The target is a bacterial phage tail assembly protein.

Target sequence: MEKITLEYPVEIDGQNYGELSMRRPVLRDMLIAEQKGGSDLKKESVTFSNLCEVTPEIIQALDMKDYKKLQAVYSGFLS

Starting antibody Fv, with heavy (H:) and light (L:) chains each numbered sequentially: VH: QVQLQQSGPDVVRPGVSVKISCKGSGYIFTNHFMHWVKQSHAKSLEWIGVINALDDKIKYNQKFKGKAAITVDKSSSTAYLELARLTSEDSAIYYCASQFITTGNTYWGQGTSVTVSS VL: DIVLTQSPATLSVTPGDSVSLSCRASQTVGFNLHWYQQKSHESPRLLIKYALISMSGIPSRFSGSGSGTDFTLSINSVETEDFGMYFCQQSGAYPFTFGAGTKLELK

In silico complex, binder last:
Amino acid sequence: MEKITLEYPVEIDGQNYGELSMRRPVLRDMLIAEQKGGSDLKKESVTFSNLCEVTPEIIQALDMKDYKKLQAVYSGFLS
Amino acid sequence: QVQLQQSGPDVVRPGVSVKISCKGSGYIFTNHFMHWVKQSHAKSLEWIGVINALDDKIKYNQKFKGKAAITVDKSSSTAYLELARLTSEDSAIYYCASQFITTGNTYWGQGTSVTVSS
Amino acid sequence: DIVLTQSPATLSVTPGDSVSLSCRASQTVGFNLHWYQQKSHESPRLLIKYALISMSGIPSRFSGSGSGTDFTLSINSVETEDFGMYFCQQSGAYPFTFGAGTKLELK
């Protein structure tokens, strides 16, 4: 699990998120994202939702500066 | 709609260097790995290396260390492959390939022919 | 380096035939095996990623199977547009490597 501190916290349905934690991906995560379809960016957001164990709405509400932190953590898992 | 446009063919003498460009469009450049691949013959594909355009980290095939240098210019969404001290063995088609980091979707440039002749 | 062995080297077929192309890895790559098509004078095109997942826009007659060391690309009812080279490529370990390819050609 890698922690991501949000510079711009998100509030959805009365819950506040100031931090996310991302687990390492496995093939099932990719298969789930592919089933949802859509653009590469949409599939990525589904992947991050699964890896951080939050709803897609929370990922979609992230400031882009914080979203890039998720991308950096993910790419670190692949190196 | 990912598109990769590579620089035109090069015919060069032995011992010089060449720099191949690969301009990406239709996507966010920093969301993709950029790979370089050499094809000497129809059945001979060799992976040269990869750069992560988000953090500039590079991994090279050990076979190409000292021969190849991979760089990016994020402001122009362009990746470069520089090949040093060319010999006839470097004559090939060189491809860039852009890979979306999370989905693994991979798209290829049209290739750049390099011919090393005396 | 992981060696990918493709067989057969050449498949000569009539349109409508169904074929299977083999790729064997010298050590396990899990599902990190990808299939490319390359037609004459064209760039490689990714058909199947991660052994099993078809790229968008690839005809349904193409499918991938296998994991670990043994992988298959299947083409049900070959069409004339399918002739060309097919390569497997692994991303399970650095350096990434390609097989030598299978040529699919008209009988």

All structures and binding effects described here are computed, not measured.

The first mutant, H:F100H/H:I101L/H:T102V, alters CDR-H3. H:Phe100 rests against the target's Asp40 and Glu44, H:Ile101 against Tyr74 and Ser75, and H:Thr102 against Glu44, Phe48 and Tyr74, with a hydrogen bond to Glu44. Scoring the mutant suggests poorer binding, so the starting design remains the reference. Histidine gains a hydrogen bond to Glu44, but valine lacks threonine's hydroxyl, leucine only grazes the target, and H:Thr103 loses its bond to Asp40. These losses may outweigh the gain.

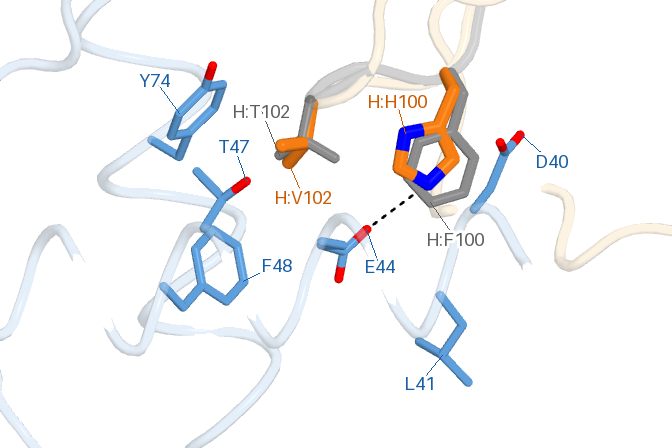
H:T102V and H:F100H near Asp40, Glu44, Phe48 and Tyr74, with old side chains gray, new ones orange and target residues blue. Each close-up shows one of several predicted models, with close polar atoms joined by dashes; the description keeps to bonds found in a majority of the models.

H:D55H/H:F100K/L:Y50V replaces an aspartate that brushes the target's Ser75, the ring against Asp40 and Glu44, and a tyrosine lying on Met30. With these mutations, predicted affinity falls sharply. The mutant cannot be placed reliably on the target, so contacts offer no explanation, though removing aromatic rings from both chains may be costly.

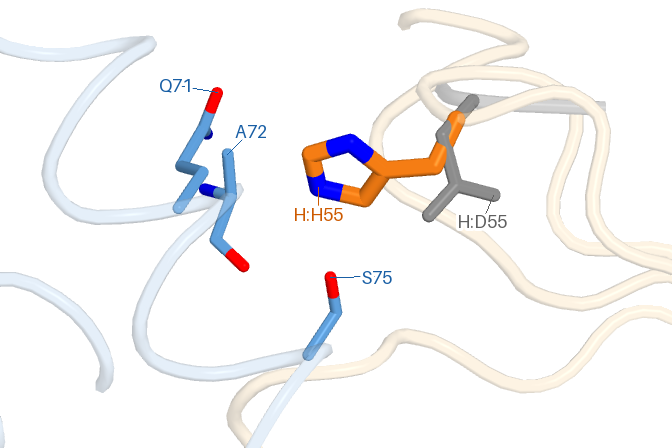
H:D55H near Gln71, Ala72 and Ser75, with the mutant overlaid on the reference pose.

In H:F33L/H:F100A/H:T102V, the mutations at 100 and 102 are joined by one at H:Phe33, which touches the target's Leu78. If the binder is edited this way, it is expected to bind much less strongly. H:Leu33 makes no lasting contact and H:Ala100 reaches only Asp40. Hydrogen bonds from the H:Val102 backbone to Tyr74 and from H:Tyr107 to Asp40 apparently cannot offset the lost packing.

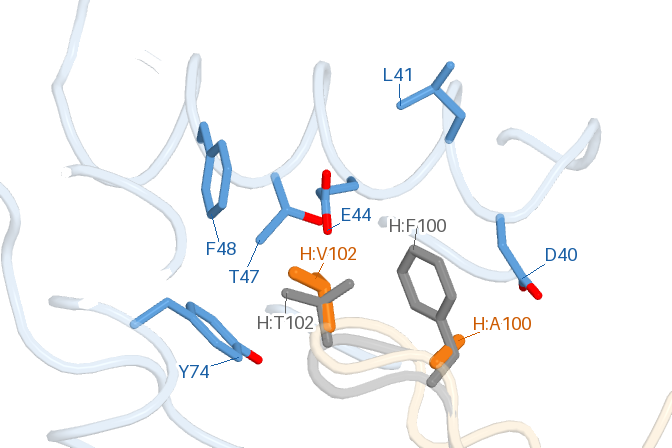
H:T102V and H:F100A near Asp40, Glu44, Thr47 and Tyr74.

H:N31D/H:T102G/L:F31L changes an asparagine hydrogen-bonded to the target's Gln71, the threonine among Glu44, Phe48 and Tyr74, and a phenylalanine on Leu27. Scoring suggests far poorer binding. Aspartate and leucine keep their predecessors' partners, whereas glycine retains only a backbone hydrogen bond to Glu44. The space it leaves empty is a plausible cause, although it is not tested alone.

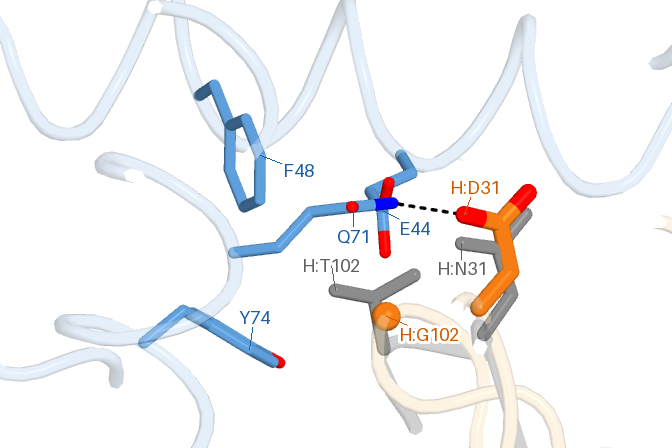
H:T102G and H:N31D with Glu44, Phe48, Gln71 and Tyr74.

H:T102F changes only that threonine, which nestles between the target's helices at Glu44, Phe48 and Tyr74. With this mutation, modelled affinity drops steeply. No dependable pose emerges, perhaps because a rigid ring is too large for the site.

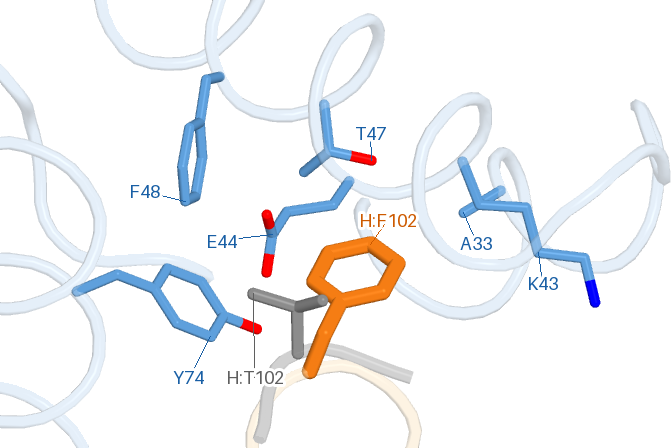
H:T102F among Lys43, Glu44, Thr47, Phe48 and Tyr74.

H:F100S/H:T102V/L:F31N pairs valine at H:102 with polar replacements for the rings on the target's Asp40 and Glu44 and on Leu27. So edited, the binder is predicted to bind much more weakly. Asparagine still meets Leu27, but serine hardly reaches its partners. H:Phe33 also leaves Leu78, and H:Thr103 loses its bond to Asp40, though H:Tyr107 gains one. As with alanine, a small residue at H:100 may cover too little surface.

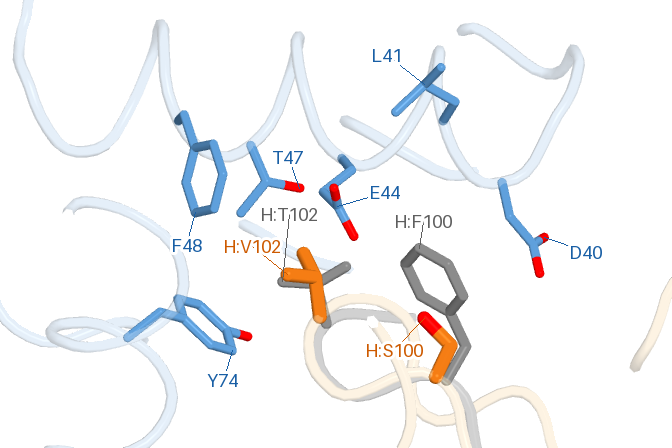
H:T102V and H:F100S near Asp40, Glu44, Phe48 and Tyr74.

H:F29L changes a CDR-H1 residue that has no stable contact with the target. Scoring suggests better binding, and this mutant becomes the reference. Leucine makes no contact either, but H:Tyr107 now donates a hydrogen bond to the target's Asp40. That bond also appears in poorer mutants, so it is an incomplete explanation. Position 29 usually supports CDR-H1 from within, and the effect may come through loop shape.

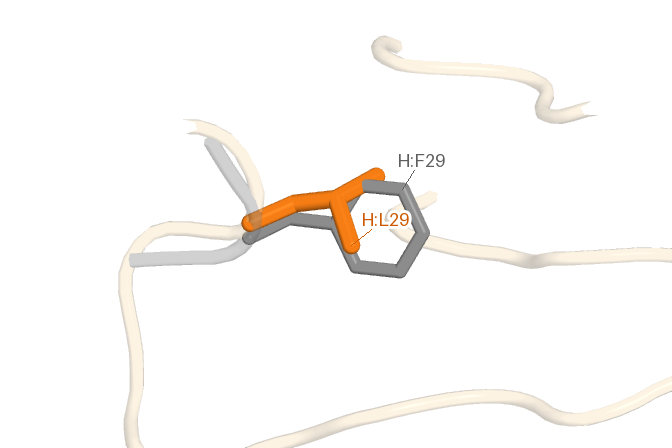
H:F29L, with no target residue close enough to be drawn.

L:I53A shortens a CDR-L2 side chain that now lies against the target's Met30, Leu31 and Glu34. With this mutation, computed affinity falls, and isoleucine stays. Alanine only skims Met30 and Leu31. Although L:Lys49 and L:Tyr50 add packing on Glu34 and Leu27, this greasy patch seems to need a larger hydrophobic partner.

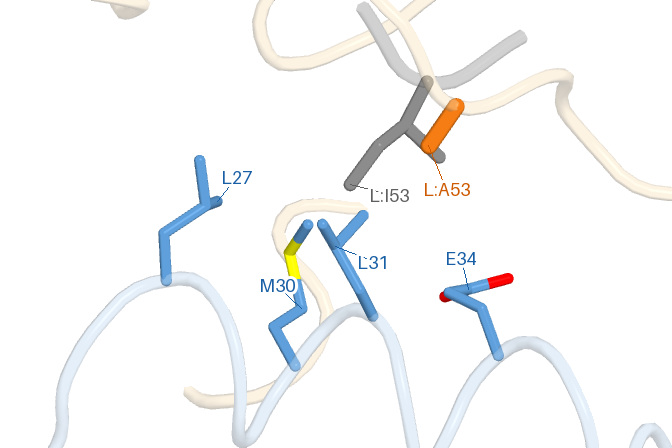
L:I53A facing Leu27, Met30, Leu31 and Glu34.

H:N31L/H:F100H/H:I101L replaces the asparagine bonded to the target's Gln71, the ring on Asp40 and Glu44, and the isoleucine on Tyr74 and Ser75. With all three in place, the binder is expected to bind more strongly, and they enter the reference. Histidine keeps both acidic neighbors, which its polar ring should suit, while H:Leu101 adds Gln71 to the old contacts. H:Leu31 has no persistent partner, and H:Thr102 loses its hydrogen bond to Glu44, so neither old bond appears essential. The first mutant shares two of these mutations, hinting that valine at H:102 was its handicap, but the two also differ at H:29 and H:31.

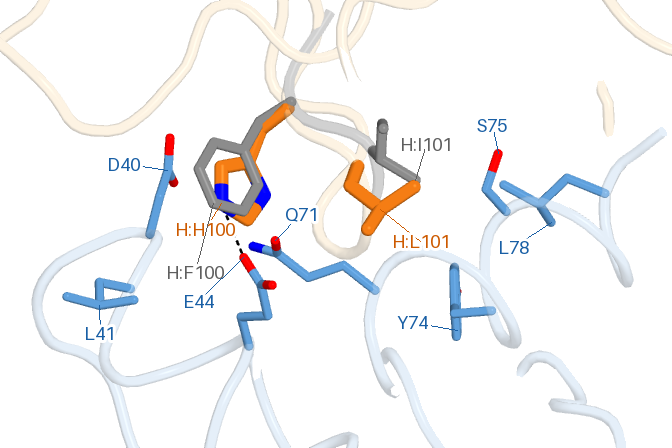
H:I101L and H:F100H with Asp40, Glu44, Gln71, Tyr74 and Ser75.

H:L29D/L:L52F/L:I53L alters the noncontacting H:Leu29, a leucine that grazes the target's Leu27, and the isoleucine on Met30, Leu31 and Glu34. Scoring suggests better binding, making this the new reference. L:Phe52 lies across Leu27 and Leu31, L:Leu53 keeps Met30 and Leu31, and H:Asp29 brushes Gln71. H:Thr102 picks up Thr47, while H:Thr103 loses its bond to Asp40. Fuller coverage of the hydrophobic patch is a reasonable explanation, but the contributions cannot be separated.

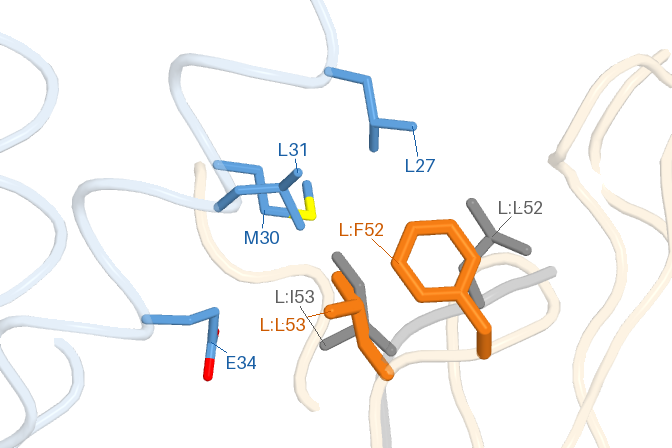
L:I53L and L:L52F facing Leu27, Met30, Leu31 and Glu34.

H:D29T/H:T102R/L:F52L changes the aspartate near the target's Gln71, the threonine among Glu44, Thr47, Phe48 and Tyr74, and the ring on Leu27 and Leu31. With these mutations, predicted affinity falls a long way. The pose is too uncertain to interpret. Arginine could in principle pair with Glu44, but it may be too long for the site, and it brings positive charge near Lys43.

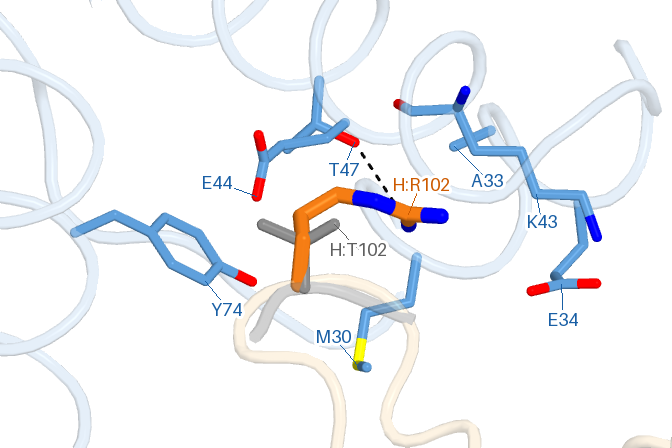
H:T102R near Glu34, Lys43, Glu44, Thr47 and Tyr74.

H:T102I puts a slightly larger, nonpolar side chain in place of the threonine touching the target's Glu44, Thr47, Phe48 and Tyr74. If so edited, the binder is expected to bind far less strongly. Isoleucine touches the same residues, so the contacts explain little, although L:Lys49 now sits near the like-charged Lys43. The site may be sensitive to both size and polarity.

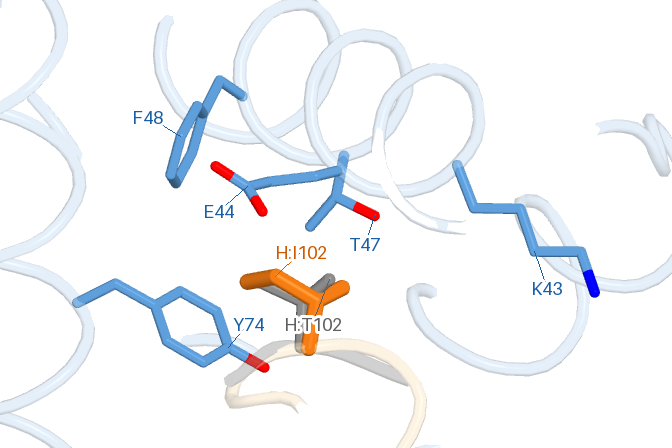
H:T102I among Lys43, Glu44, Thr47, Phe48 and Tyr74.

H:T103I makes the same exchange one position along, where threonine meets the target's Asp40 and Lys43. Scoring suggests much poorer binding. Isoleucine keeps both neighbors, but H:His100 loses the hydrogen bond it makes to Glu44 in the reference, and H:Asn105 no longer packs against Asp40. A bulkier hydrocarbon between charged residues probably unsettles the loop.

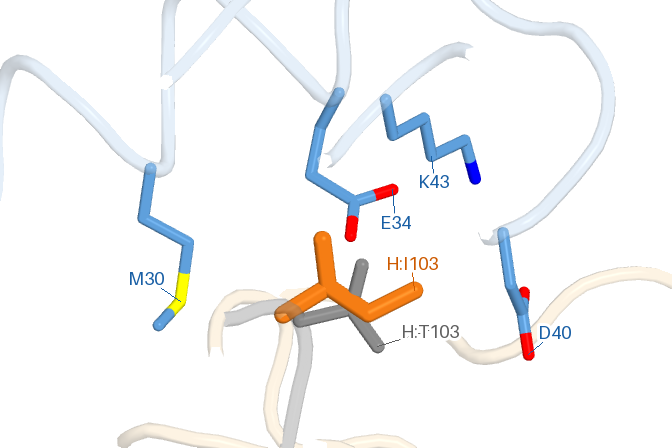
H:T103I near Met30, Glu34, Asp40 and Lys43.

H:F33Y/H:T102N/L:F31L changes a ring that now only brushes the target's Ser75, the threonine between the helices, and the ring on Leu27. With this combination, modelled affinity drops markedly. Tyrosine and leucine make only glancing contacts, with Leu78 and Leu27 respectively. Asparagine hydrogen-bonds to Tyr74 but gives up Phe48, suggesting that polarity alone cannot replace threonine's fit.

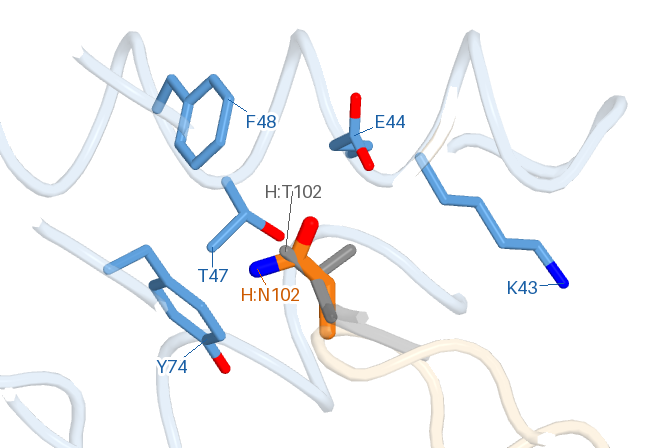
H:T102N among Glu44, Thr47, Phe48 and Tyr74.

H:D29F restores the original phenylalanine where aspartate lightly touches the target's Gln71. Edited this way, the binder is predicted to bind much less strongly. The ring makes no lasting contact. H:Thr102 loses Thr47, while H:Leu31 and H:Leu54 gain Gln71 and Ala72. These shifts do not account for so large an effect, but leucine and aspartate have now each outperformed phenylalanine here, consistent with an indirect effect on the loop.

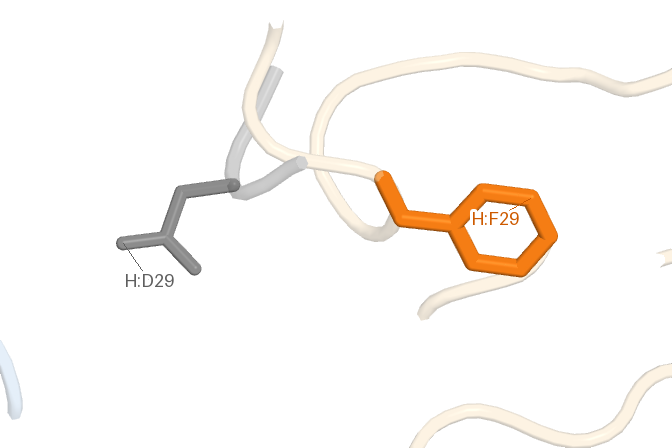
H:D29F, with the reference binder overlaid on the mutant's pose and no target residue near enough to draw.

H:Q99E/H:T102V/L:F31N alters a glutamine with no regular target contact, the threonine on Glu44, Thr47, Phe48 and Tyr74, and the phenylalanine on Leu27. Scoring suggests far poorer binding. Glutamate finds no partner, valine misses Phe48, asparagine leaves Leu27, and the salt bridge from L:Lys49 to the target's Glu34 breaks. Weakened contacts from both chains probably outweigh new ones to Gln71 and Tyr74.

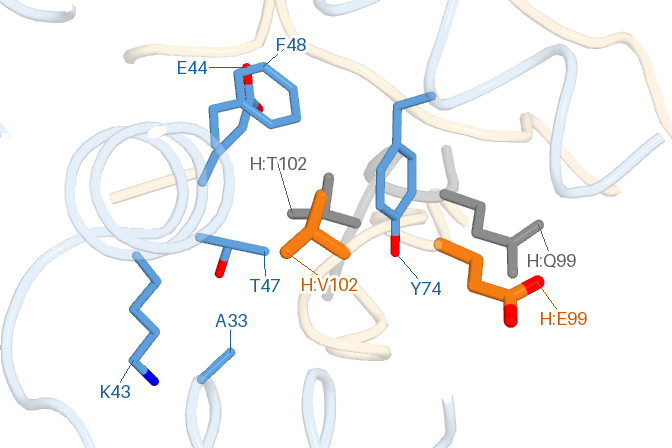
H:T102V and H:Q99E, shown with Lys43, Glu44, Thr47, Phe48 and Tyr74.

The best design overall carries H:F29D/H:N31L/H:F100H/H:I101L/L:L52F/L:I53L. Its interface is modelled with confidence, and it is predicted to bind far better than the starting design.

Final sequence: VH: QVQLQQSGPDVVRPGVSVKISCKGSGYIDTLHFMHWVKQSHAKSLEWIGVINALDDKIKYNQKFKGKAAITVDKSSSTAYLELARLTSEDSAIYYCASQHLTTGNTYWGQGTSVTVSS VL: DIVLTQSPATLSVTPGDSVSLSCRASQTVGFNLHWYQQKSHESPRLLIKYAFLSMSGIPSRFSGSGSGTDFTLSINSVETEDFGMYFCQQSGAYPFTFGAGTKLELK

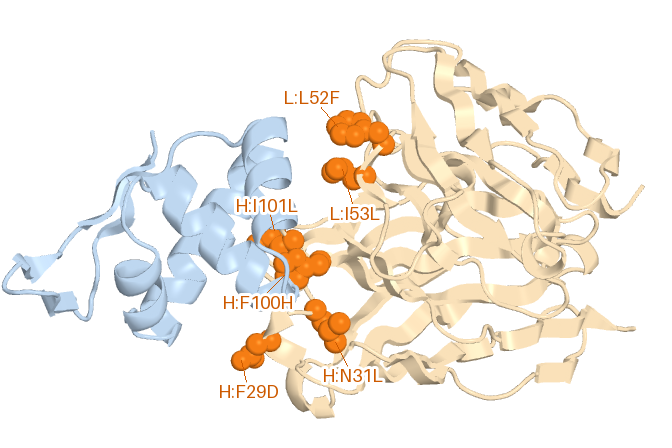
The final complex, with the target pale blue, the binder pale orange and side chains that differ from the start as orange spheres.

For this target, the predictions favor a close-fitting, partly polar CDR-H3. Threonine belongs at H:102, among the target's Glu44, Thr47, Phe48 and Tyr74: every mutant replacing it scores worse, though only phenylalanine and isoleucine are tested alone. H:103 likewise prefers threonine to isoleucine. The acidic Asp40 and Glu44 suit hydrogen-bond donors, supplied by H:His100, H:Asn105 and H:Tyr107. Nearby, H:Leu101 and H:Leu54 pack against Gln71, and H:Asn52 bonds to Ser75.

On the light chain, the predictions favor substantial hydrophobic side chains over the target's Leu27, Met30 and Leu31: aromatic rings at L:31, L:50 and L:52, and leucine or isoleucine at L:53, with L:Lys49 pairing with Glu34. They argue against alanine at L:53, extra bulk at H:102 or H:103, and phenylalanine at H:29, even though that position lies almost out of the target's reach. Small residues at H:100 also look best avoided, although that evidence comes only from combined mutations.